Editing a nanobody against tRNA 5-hydroxyuridine methyltransferase

The target is tRNA 5-hydroxyuridine methyltransferase, or one domain of it: MIENFKNSSEYVQNLFKIENEVIKIVEKESLDDNVPIITREVLNYMIFEAKRIKAKNILEIGTATGFSGFFLGSIANENGGMLTTIEIDEKRYEKAVENFKKAKIFDKNNLILGNALEEIPKLNVENKYDFIFIDASKGQYKNFFEMSYKHLSDNGTIFIDNIMFRGIVAEKEENIPKRYKTIVKRLKEFIVELNEKYNFILLPFGDGVGIVRKQLI

The starting nanobody, numbered sequentially along its chain, is: EVQLQASGGGLVQAGGSLRLSCAASGRSAYYNFMAWFRQAPGKEREFVTAINYSGTNKSYTDSVKGRFTISRDNAKNTVYLEMNSLKPEDTAVYYCATPRSLFPEQLRSPKLYDYWGQGTQVTVSS

Structure prediction before any mutation:
């Protein structure tokens, strides 16, 4: 058992180097502005999985400033496809557009300003995605998942960041802050449903990572 | 909500030229591919040309290659179709369209475009 999980996580984070100068600035500016972006160790794992399956068409729910989208979009483009990414916040969306232009991937990918609850149902029903990244409002994860699953390709993967709400879903009831009780209840119910009905794995890694695959093998 | 307005159609003699415009308004979909389709009487809507946001990726159906040129002005959110050496078989209603999300292999399929302008009539007399 890893006794010092915080130090181990920091060790792993420091091994992953970002070499693109534009994206280094995007990460720094996002952290300085308190924009919630994926941590490097979870990002590195997500990249590893997306590359392993040679993901061609990728859907991202929660663009933020485009940090994770840069990596997912680049993977998709190398495989002859594209990233579709959805952001509800206009300010973050405009920043992501600027960042994708600076990183020279804007023309190869599809950035959508809108509420994913409204935008995903409007996607063409024939559009299937090999990799779907859910990283947005935790109160909506069940809805985002169900809509996304309809668009998942036969061998596709859904990757859900922060599904354990930094581990709070595993706390004893008396230790859960009142302001979080509703969202923790929803996440617990969602996790149980995934475990019972889907090809699902839950990893106590980063802030909690959920992975669903449509293919059973 | 994206709204598209096509204009610039008219009557022209064979061998003549026309310039069509498609102005886009709204936020969410105008930036990806913008495409022109056409529909002649009694025929299905067919792909003519498309252009990506930066103008670096242009696609043309074979029958218009060398005669039609697509371009765009992103400051005006407008796409242009310069049609030269027009033939009577180019007679059709021309529609501009844009998708909400479209994979590269789906570019020529009108069924997969989400927003359509009103058409503009192009008539080429012999």
């Amino acid at each position: 058992m890893i006794e010092n999980f915080k130090n181990s996580s920091e060790y792993v984070q420091n091994l992953f180097k970002i070499e693109n100068e534009v994206i280094k600035i995007v990460e720094k500016e996002s952290l300085d502005d308190n924009v919630p972006i994926i941590t490097r160790e979870v990002l590195n794992y997500m990249i590893f999985e997306a590359k392993r399956i040679k993901a061609k068409n990728i859907l991202e729910i929660g663009t933020a400033t485009g940090f994770s989208g840069f990596f997912l979009g680049s993977i998709a483009n190398e495989n002859g496809g594209m990233l579709t990414t959805i952001e509800i916040d206009e300010k973050r969306y405009e920043k992501a557009v600027e960042n994708f232009k600076k990183a020279k991937i804007f023309d190869k990918n599809n950035l959508i300003l809108g509420n994913a609850l409204e935008e995903i149902p409007k996607l063409n029903v024939e559009n299937k995605y090999d990799f779907i990244f859910i990283d947005a409002s935790k109160g909506q994860y069940k809805n985002f998942f169900e809509m996304s699953y309809k668009h998942l390709s036969d061998n596709g993967t859904i990757f859900i960041d922060n599904i354990m709400f930094r581990g709070i879903v595993a706390e004893k009831e008396e230790n859960i802050p009142k302001r979080y009780k509703t969202i923790v209840k929803r996440l617990k119910e969602f996790i149980v449903e995934l475990n019972e009905k889907y090809n699902f794995i839950l990893l106590p890694f980063g802030d909690g990572v959920g992975i669903v695959r449509k293919q059973l093998i | 909500e994206v709204q598209l307005q096509a204009s610039g159609g008219g009557l022209v003699q064979a061998g003549g030229s026309l310039r069509l415009s498609c102005a886009a308004s709204g936020r969410s979909a105008y930036y990806n591919f913008m495409a022109w389709f056409r529909q002649a009487p009694g025929k299905e809507r067919e792909f003519v040309t498309a252009i990506n946001y930066s103008g670096t990726n242009k696609s043309y159906t074979d029958s218009v290659k060398g005669r039609f040129t697509i371009s765009r002005d992103n400051a005006k959110n407008t796409v242009y179709l310069e049609m030269n050496s027009l033939k009577p078989e180019d007679t059709a209603v021309y529609y501009c369209a844009t998708p909400r999300s479209l994979f590269p292999e789906q570019l020529r399929s009108p069924k997969l475009y989400d927003y359509w302008g009103q058409g503009t009539q192009v008539t080429v007399s012999s």

Nothing here is measured in a lab: every structure and outcome is a computed prediction.

The first variant is p.Ala29Ser + p.Tyr30Ser + p.Glu105Asn. The binder's Ala29 and Tyr30, in CDR1, have no steady contacts, while Glu105 in CDR3 grazes target Lys56 and Asn57. Judged against the starting design, our first incumbent, these edits confer greatly diminished predicted binding. No reliable pose emerges, and the sparse original contacts do not explain why.

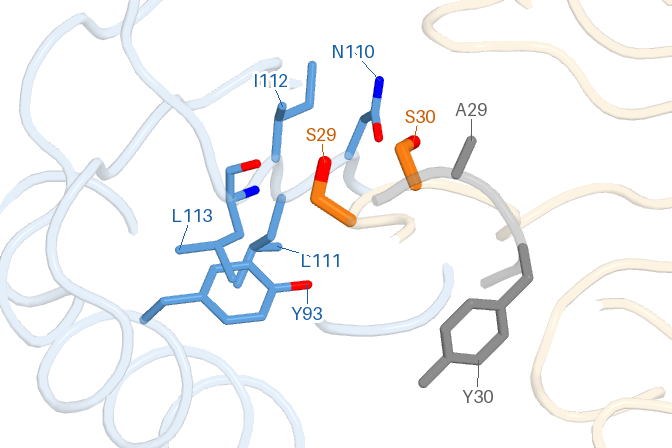
Binder edits p.Tyr30Ser and p.Ala29Ser, laid onto the earlier pose near target Tyr93 and Leu113, with old side chains gray, new ones orange and target residues blue. Throughout, dashed lines are the polar contacts of just the one model drawn; the text goes by what most predictions agree on, which may be fewer bonds.

Next comes p.Ala29Ser + p.Phe103Arg. Ala29 has no lasting partner, whereas Phe103 in CDR3 rests against target Asn57, Asn127, Lys128 and Tyr129. For binding, the pair is predicted to be very harmful. The complex cannot be modelled confidently. Arginine may suit this site poorly, replacing a flat, nonpolar ring with a positive charge near Lys128.

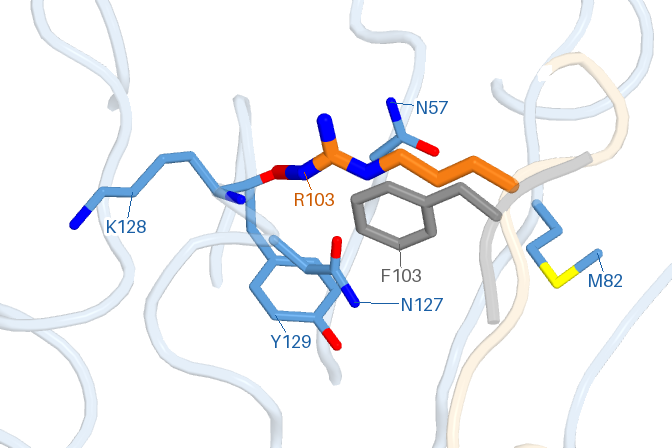
Binder edit p.Phe103Arg with target Asn57, Asn127, Lys128 and Tyr129.

In p.Ala29Ser + p.Ser101Ala + p.Pro104Phe, the same CDR1 edit joins two in CDR3. The binder's Ser101 hydrogen-bonds to target Thr84 and, through a backbone contact, Asn127; Pro104 only brushes target Gly80. This mutant is expected to bind more avidly than the incumbent, and replaces it. Ser29 now packs against and hydrogen-bonds to target Tyr93, Ala101 meets target Asn110, and Phe104 covers target Gly81 and Met82. The added packing plausibly outweighs the lost hydrogen bonds, though no single edit can take the credit. Ser29 is evidently tolerated, which shifts suspicion to its earlier companions.

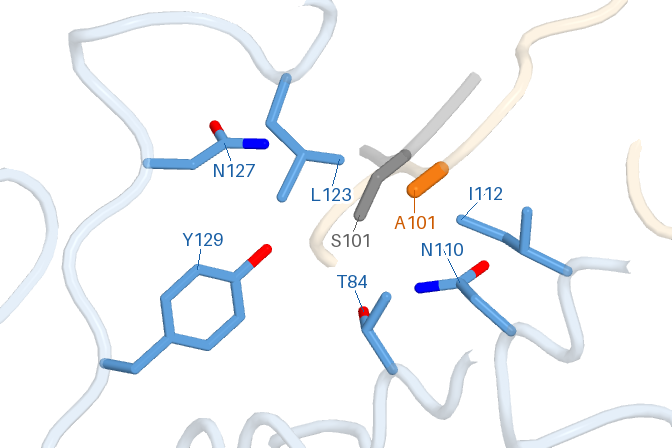
Binder edit p.Ser101Ala with target Thr84, Asn110 and Asn127.

With those edits in place, consider p.Tyr31Ile + p.Leu112Gly. The binder's Tyr31 in CDR1 has no steady contact at this stage, and its Leu112 in CDR3 leans on target Asn124. Against the incumbent, the pair confers greatly improved predicted binding and is carried forward. Neither new residue touches the target consistently. Instead, binder Tyr30 gains a hydrogen bond to target Glu94 and packing on Lys101, and binder Asn32 bonds to the backbone of target Phe106, while two CDR3 contacts disappear. The benefit is probably indirect, perhaps a reseating of CDR1.

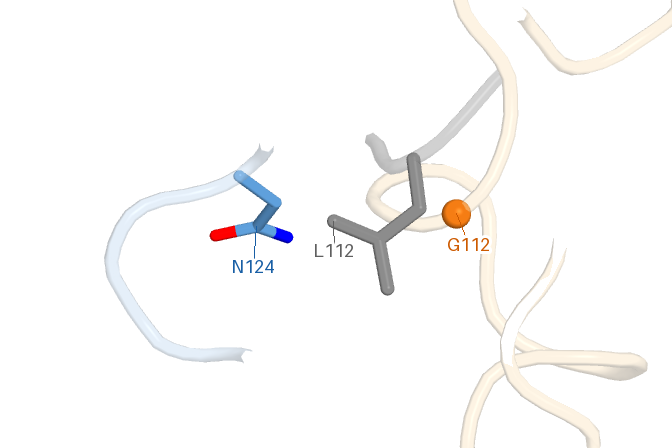
Binder edit p.Leu112Gly with target Asn124.

The next variant is p.Tyr53Phe + p.Arg100Asn + p.Phe103His. Tyr53 in CDR2 hydrogen-bonds to target Lys101 and packs against it, Phe106 and Asp107. Arg100 in CDR3 forms a salt bridge with target Glu119 and lies against Lys122, while Phe103 occupies its original site. The combination is predicted to be very harmful to binding. No dependable pose remains. Losing a hydroxyl, a charge and a nonpolar ring together may simply remove too much.

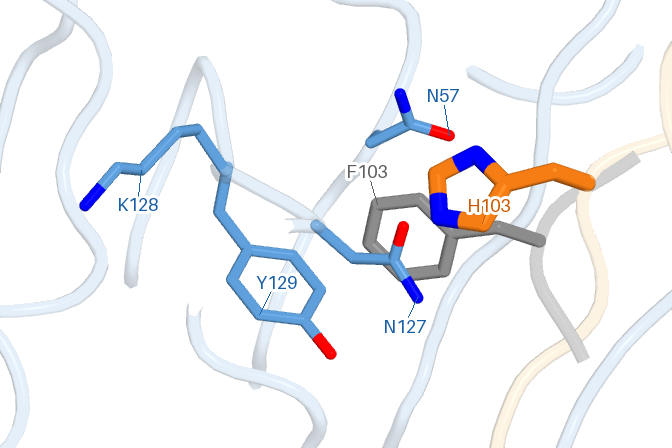
Binder edit p.Phe103His with target Asn57, Asn127, Lys128 and Tyr129.

Now take p.Asn32Pro + p.Tyr53Phe. Tyr53 has the contacts just described, and Asn32 bonds to the target backbone at Phe106 and Asn109 while touching Asp107. This mutant is expected to bind far less avidly than the incumbent. Pro32 makes no steady contact, Phe53 keeps Phe106 and Asp107 but loses Lys101, and binder Tyr30 loses its packing on target Tyr93 and its bond to Glu94. Proline cannot donate hydrogen bonds and restricts the backbone, so it may unsettle CDR1, although the missing tyrosine hydroxyl could also contribute.

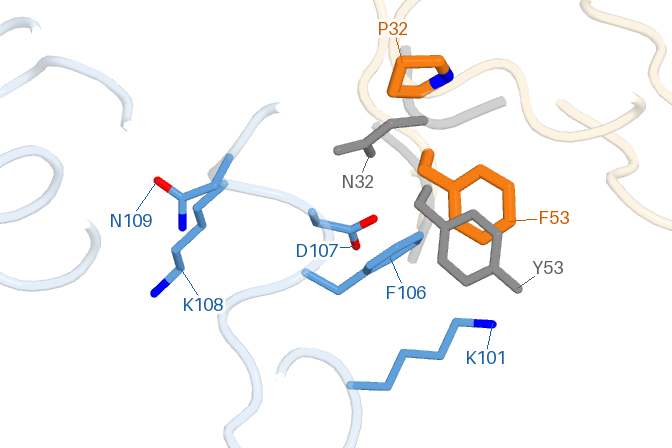
Binder edits p.Tyr53Phe and p.Asn32Pro with target Lys101, Phe106, Asp107 and Asn109.

In p.Ser54His + p.Phe104Leu, the outgoing CDR2 serine hydrogen-bonds to target Asp107, and the outgoing phenylalanine covers target Gly81 and Met82. Judged against the incumbent, the edits confer improved predicted binding, making this the new incumbent. His54 bonds to Asp107 through both side-chain and backbone contacts and reaches target Lys101, while Leu104 preserves the earlier packing. Binder Thr56 also bonds to Asp107, and Ser29 to the backbone of target Leu113. The richer network around Asp107 is a plausible cause, but the edits are not tested separately.

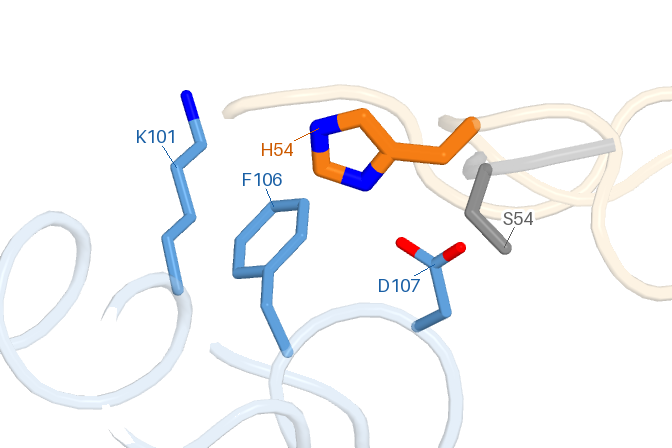
Binder edit p.Ser54His with target Lys101, Phe106 and Asp107.

The variant p.Phe103Arg + p.Glu105Gly alters two CDR3 residues. Phe103 still sits by target Tyr129, and Glu105 by now has a salt bridge to target Lys56 and a hydrogen bond to Asn57. For binding, the prediction is severe harm. There is no trustworthy pose. Adding a positive charge and removing a negative one probably suits a surface bearing Lys56 and Lys128 badly.

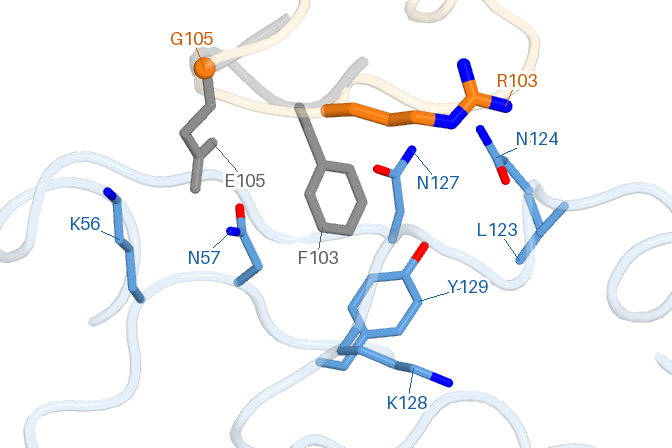
Binder edits p.Phe103Arg and p.Glu105Gly, laid onto the earlier pose near target Lys56, Asn57 and Tyr129.

Next is p.Ala101Leu + p.Phe103His. The binder's Ala101 fits against target Thr84 and Asn110, and Phe103 keeps its usual partners. The mutant is expected to bind much less avidly than the incumbent. It finds no convincing placement. Leucine may crowd a space that accommodates alanine or serine, but the more polar histidine at 103 could equally be responsible.

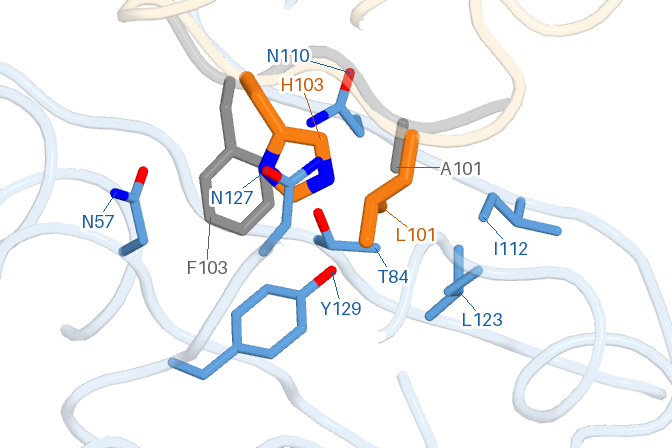
Binder edits p.Ala101Leu and p.Phe103His, laid onto the earlier pose near target Thr84, Asn110 and Tyr129.

The variant p.Asn52Tyr + p.Tyr53Gln + p.Leu102Gln spans CDR2 and CDR3. Asn52 touches target Asp107, Tyr53 rests on target Phe106, and Leu102 packs against target Met82 with a backbone hydrogen bond to Asn110. Relative to the incumbent, these edits confer sharply diminished predicted binding. The pose becomes uncertain. Glutamines are likely poor partners for nonpolar Phe106 and Met82, and tyrosine may be too bulky beside Asp107.

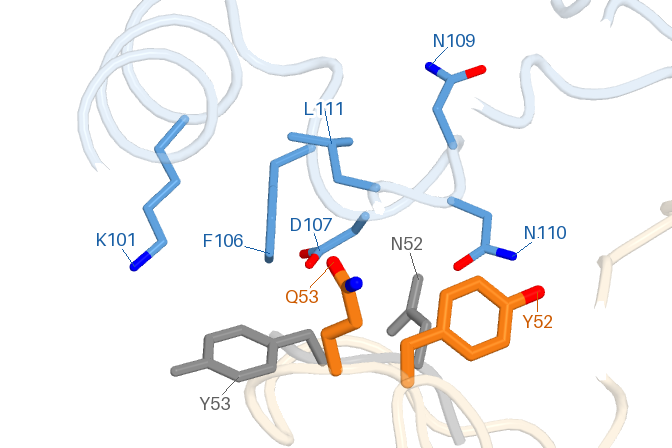
Binder edits p.Tyr53Gln and p.Asn52Tyr with target Phe106 and Asp107.

In p.Tyr53Phe + p.Leu104Asn, the old residues pack against target Phe106 and against target Gly81 and Met82, respectively. The pair is predicted to be harmful to binding, though less drastically. Phe53 retains its packing. Asn104 still touches Met82 and bonds to the backbone of target Gly80, but leaves Gly81, and binder Tyr30 loses packing on target Glu94. A new hydrogen bond may not repay the loss of nonpolar cover, although Phe53 cannot be cleared.

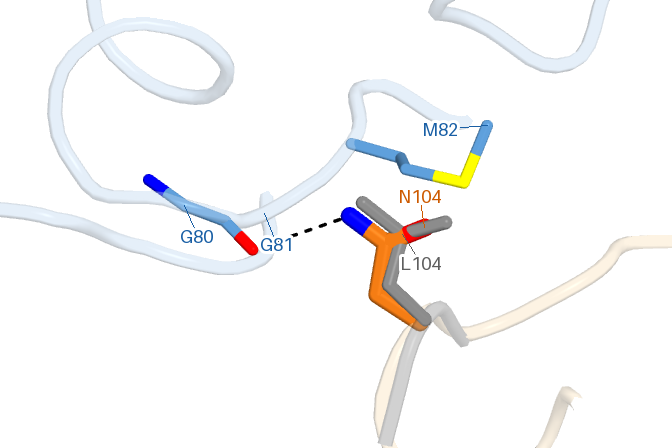
Binder edit p.Leu104Asn with target Gly80, Gly81 and Met82.

The variant p.Phe103Arg + p.Leu104Pro + p.Glu105Gly rewrites the CDR3 stretch that meets target Tyr129, Met82 and Lys56, in that order. It is expected to bind far less avidly than the incumbent. No credible pose appears. Proline may reshape the loop, but the other two edits already fare this badly without it.

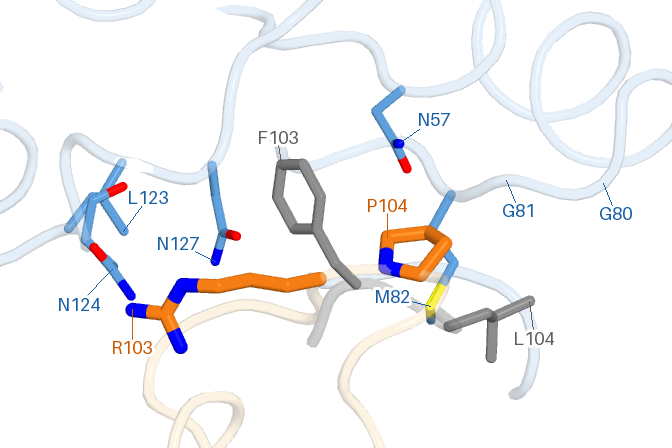
Binder edits p.Phe103Arg and p.Leu104Pro, laid onto the earlier pose near target Asn57, Gly81, Met82 and Asn127.

With p.Asn52Ile + p.Phe103Glu, the residues replaced are those against target Asp107 and the Tyr129 site. Compared with the incumbent, the edits confer greatly diminished predicted binding. The binder cannot be placed reliably. Variants with positive, polar and negative side chains at 103 all fare badly, suggesting that nonpolar packing matters more than charge, although that position never changes alone.

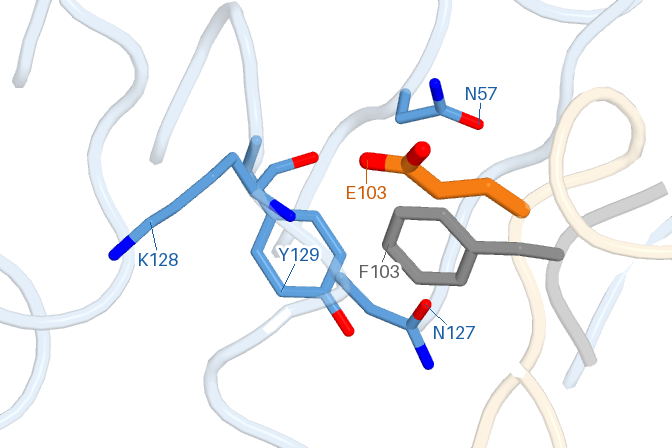
Binder edit p.Phe103Glu with target Asn57, Asn127, Lys128 and Tyr129.

In p.Arg100Phe + p.Ala101Ser, the outgoing arginine lies against target Lys122, a like charge, and the alanine against target Thr84 and Asn110. For binding, the pair is predicted to be very harmful. Again the pose is unresolved. Serine at 101 is compatible with the starting complex, so suspicion falls on phenylalanine, perhaps too rigid and nonpolar for the charged surface around target Glu119 and Lys122.

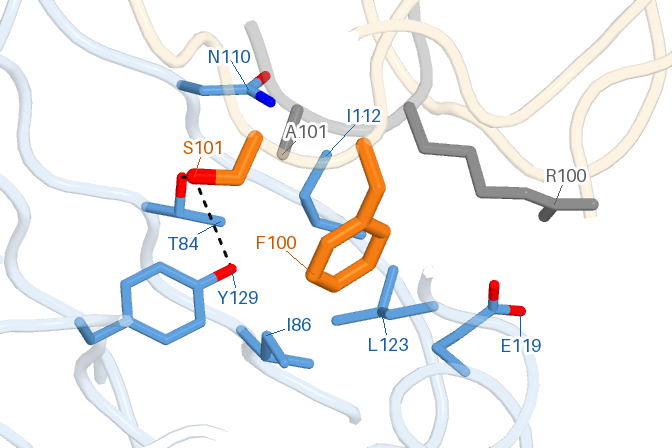
Binder edits p.Arg100Phe and p.Ala101Ser with target Thr84, Asn110 and Glu119.

The best design overall carries p.Ala29Ser + p.Tyr31Ile + p.Ser54His + p.Ala101Ser's reverse, p.Ser101Ala, along with p.Pro104Leu + p.Leu112Gly. It has a confidently modelled interface and is predicted to bind far better than the start: EVQLQASGGGLVQAGGSLRLSCAASGRSSYINFMAWFRQAPGKEREFVTAINYHGTNKSYTDSVKGRFTISRDNAKNTVYLEMNSLKPEDTAVYYCATPRALFLEQLRSPKGYDYWGQGTQVTVSS

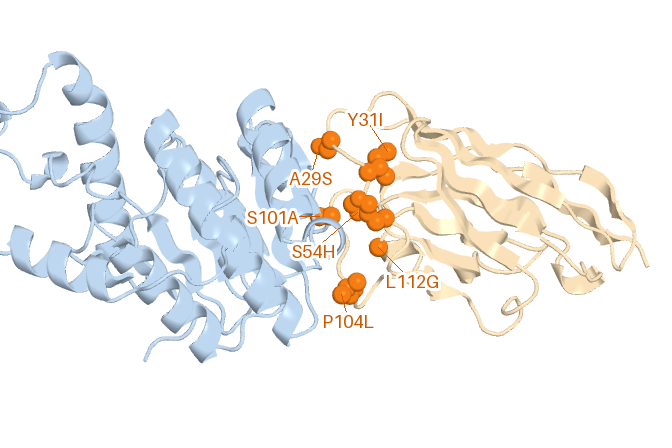
The final complex, target pale blue and binder pale orange, with side chains that differ from the start as orange spheres.

For this target, the predictions favor a CDR3 with phenylalanine at 103 against target Tyr129 and its neighbors, nonpolar residues at 102 and 104 over target Met82, a small residue at 101, arginine at 100, and glutamate at 105 facing target Lys56. In CDR1 and CDR2, they favor Tyr30 along the target helix bearing Tyr93 and Glu94, Tyr53 on target Phe106, and hydrogen-bonding side chains at 32, 54 and 56 around target Asp107. Ser29, Ile31 and Gly112 are worth keeping, the last two probably for indirect reasons. The predictions argue against polar or charged replacements at 102 to 104, bulk at 52 or 101, and proline at 32, with the caution that every preference is inferred from edits made in combination.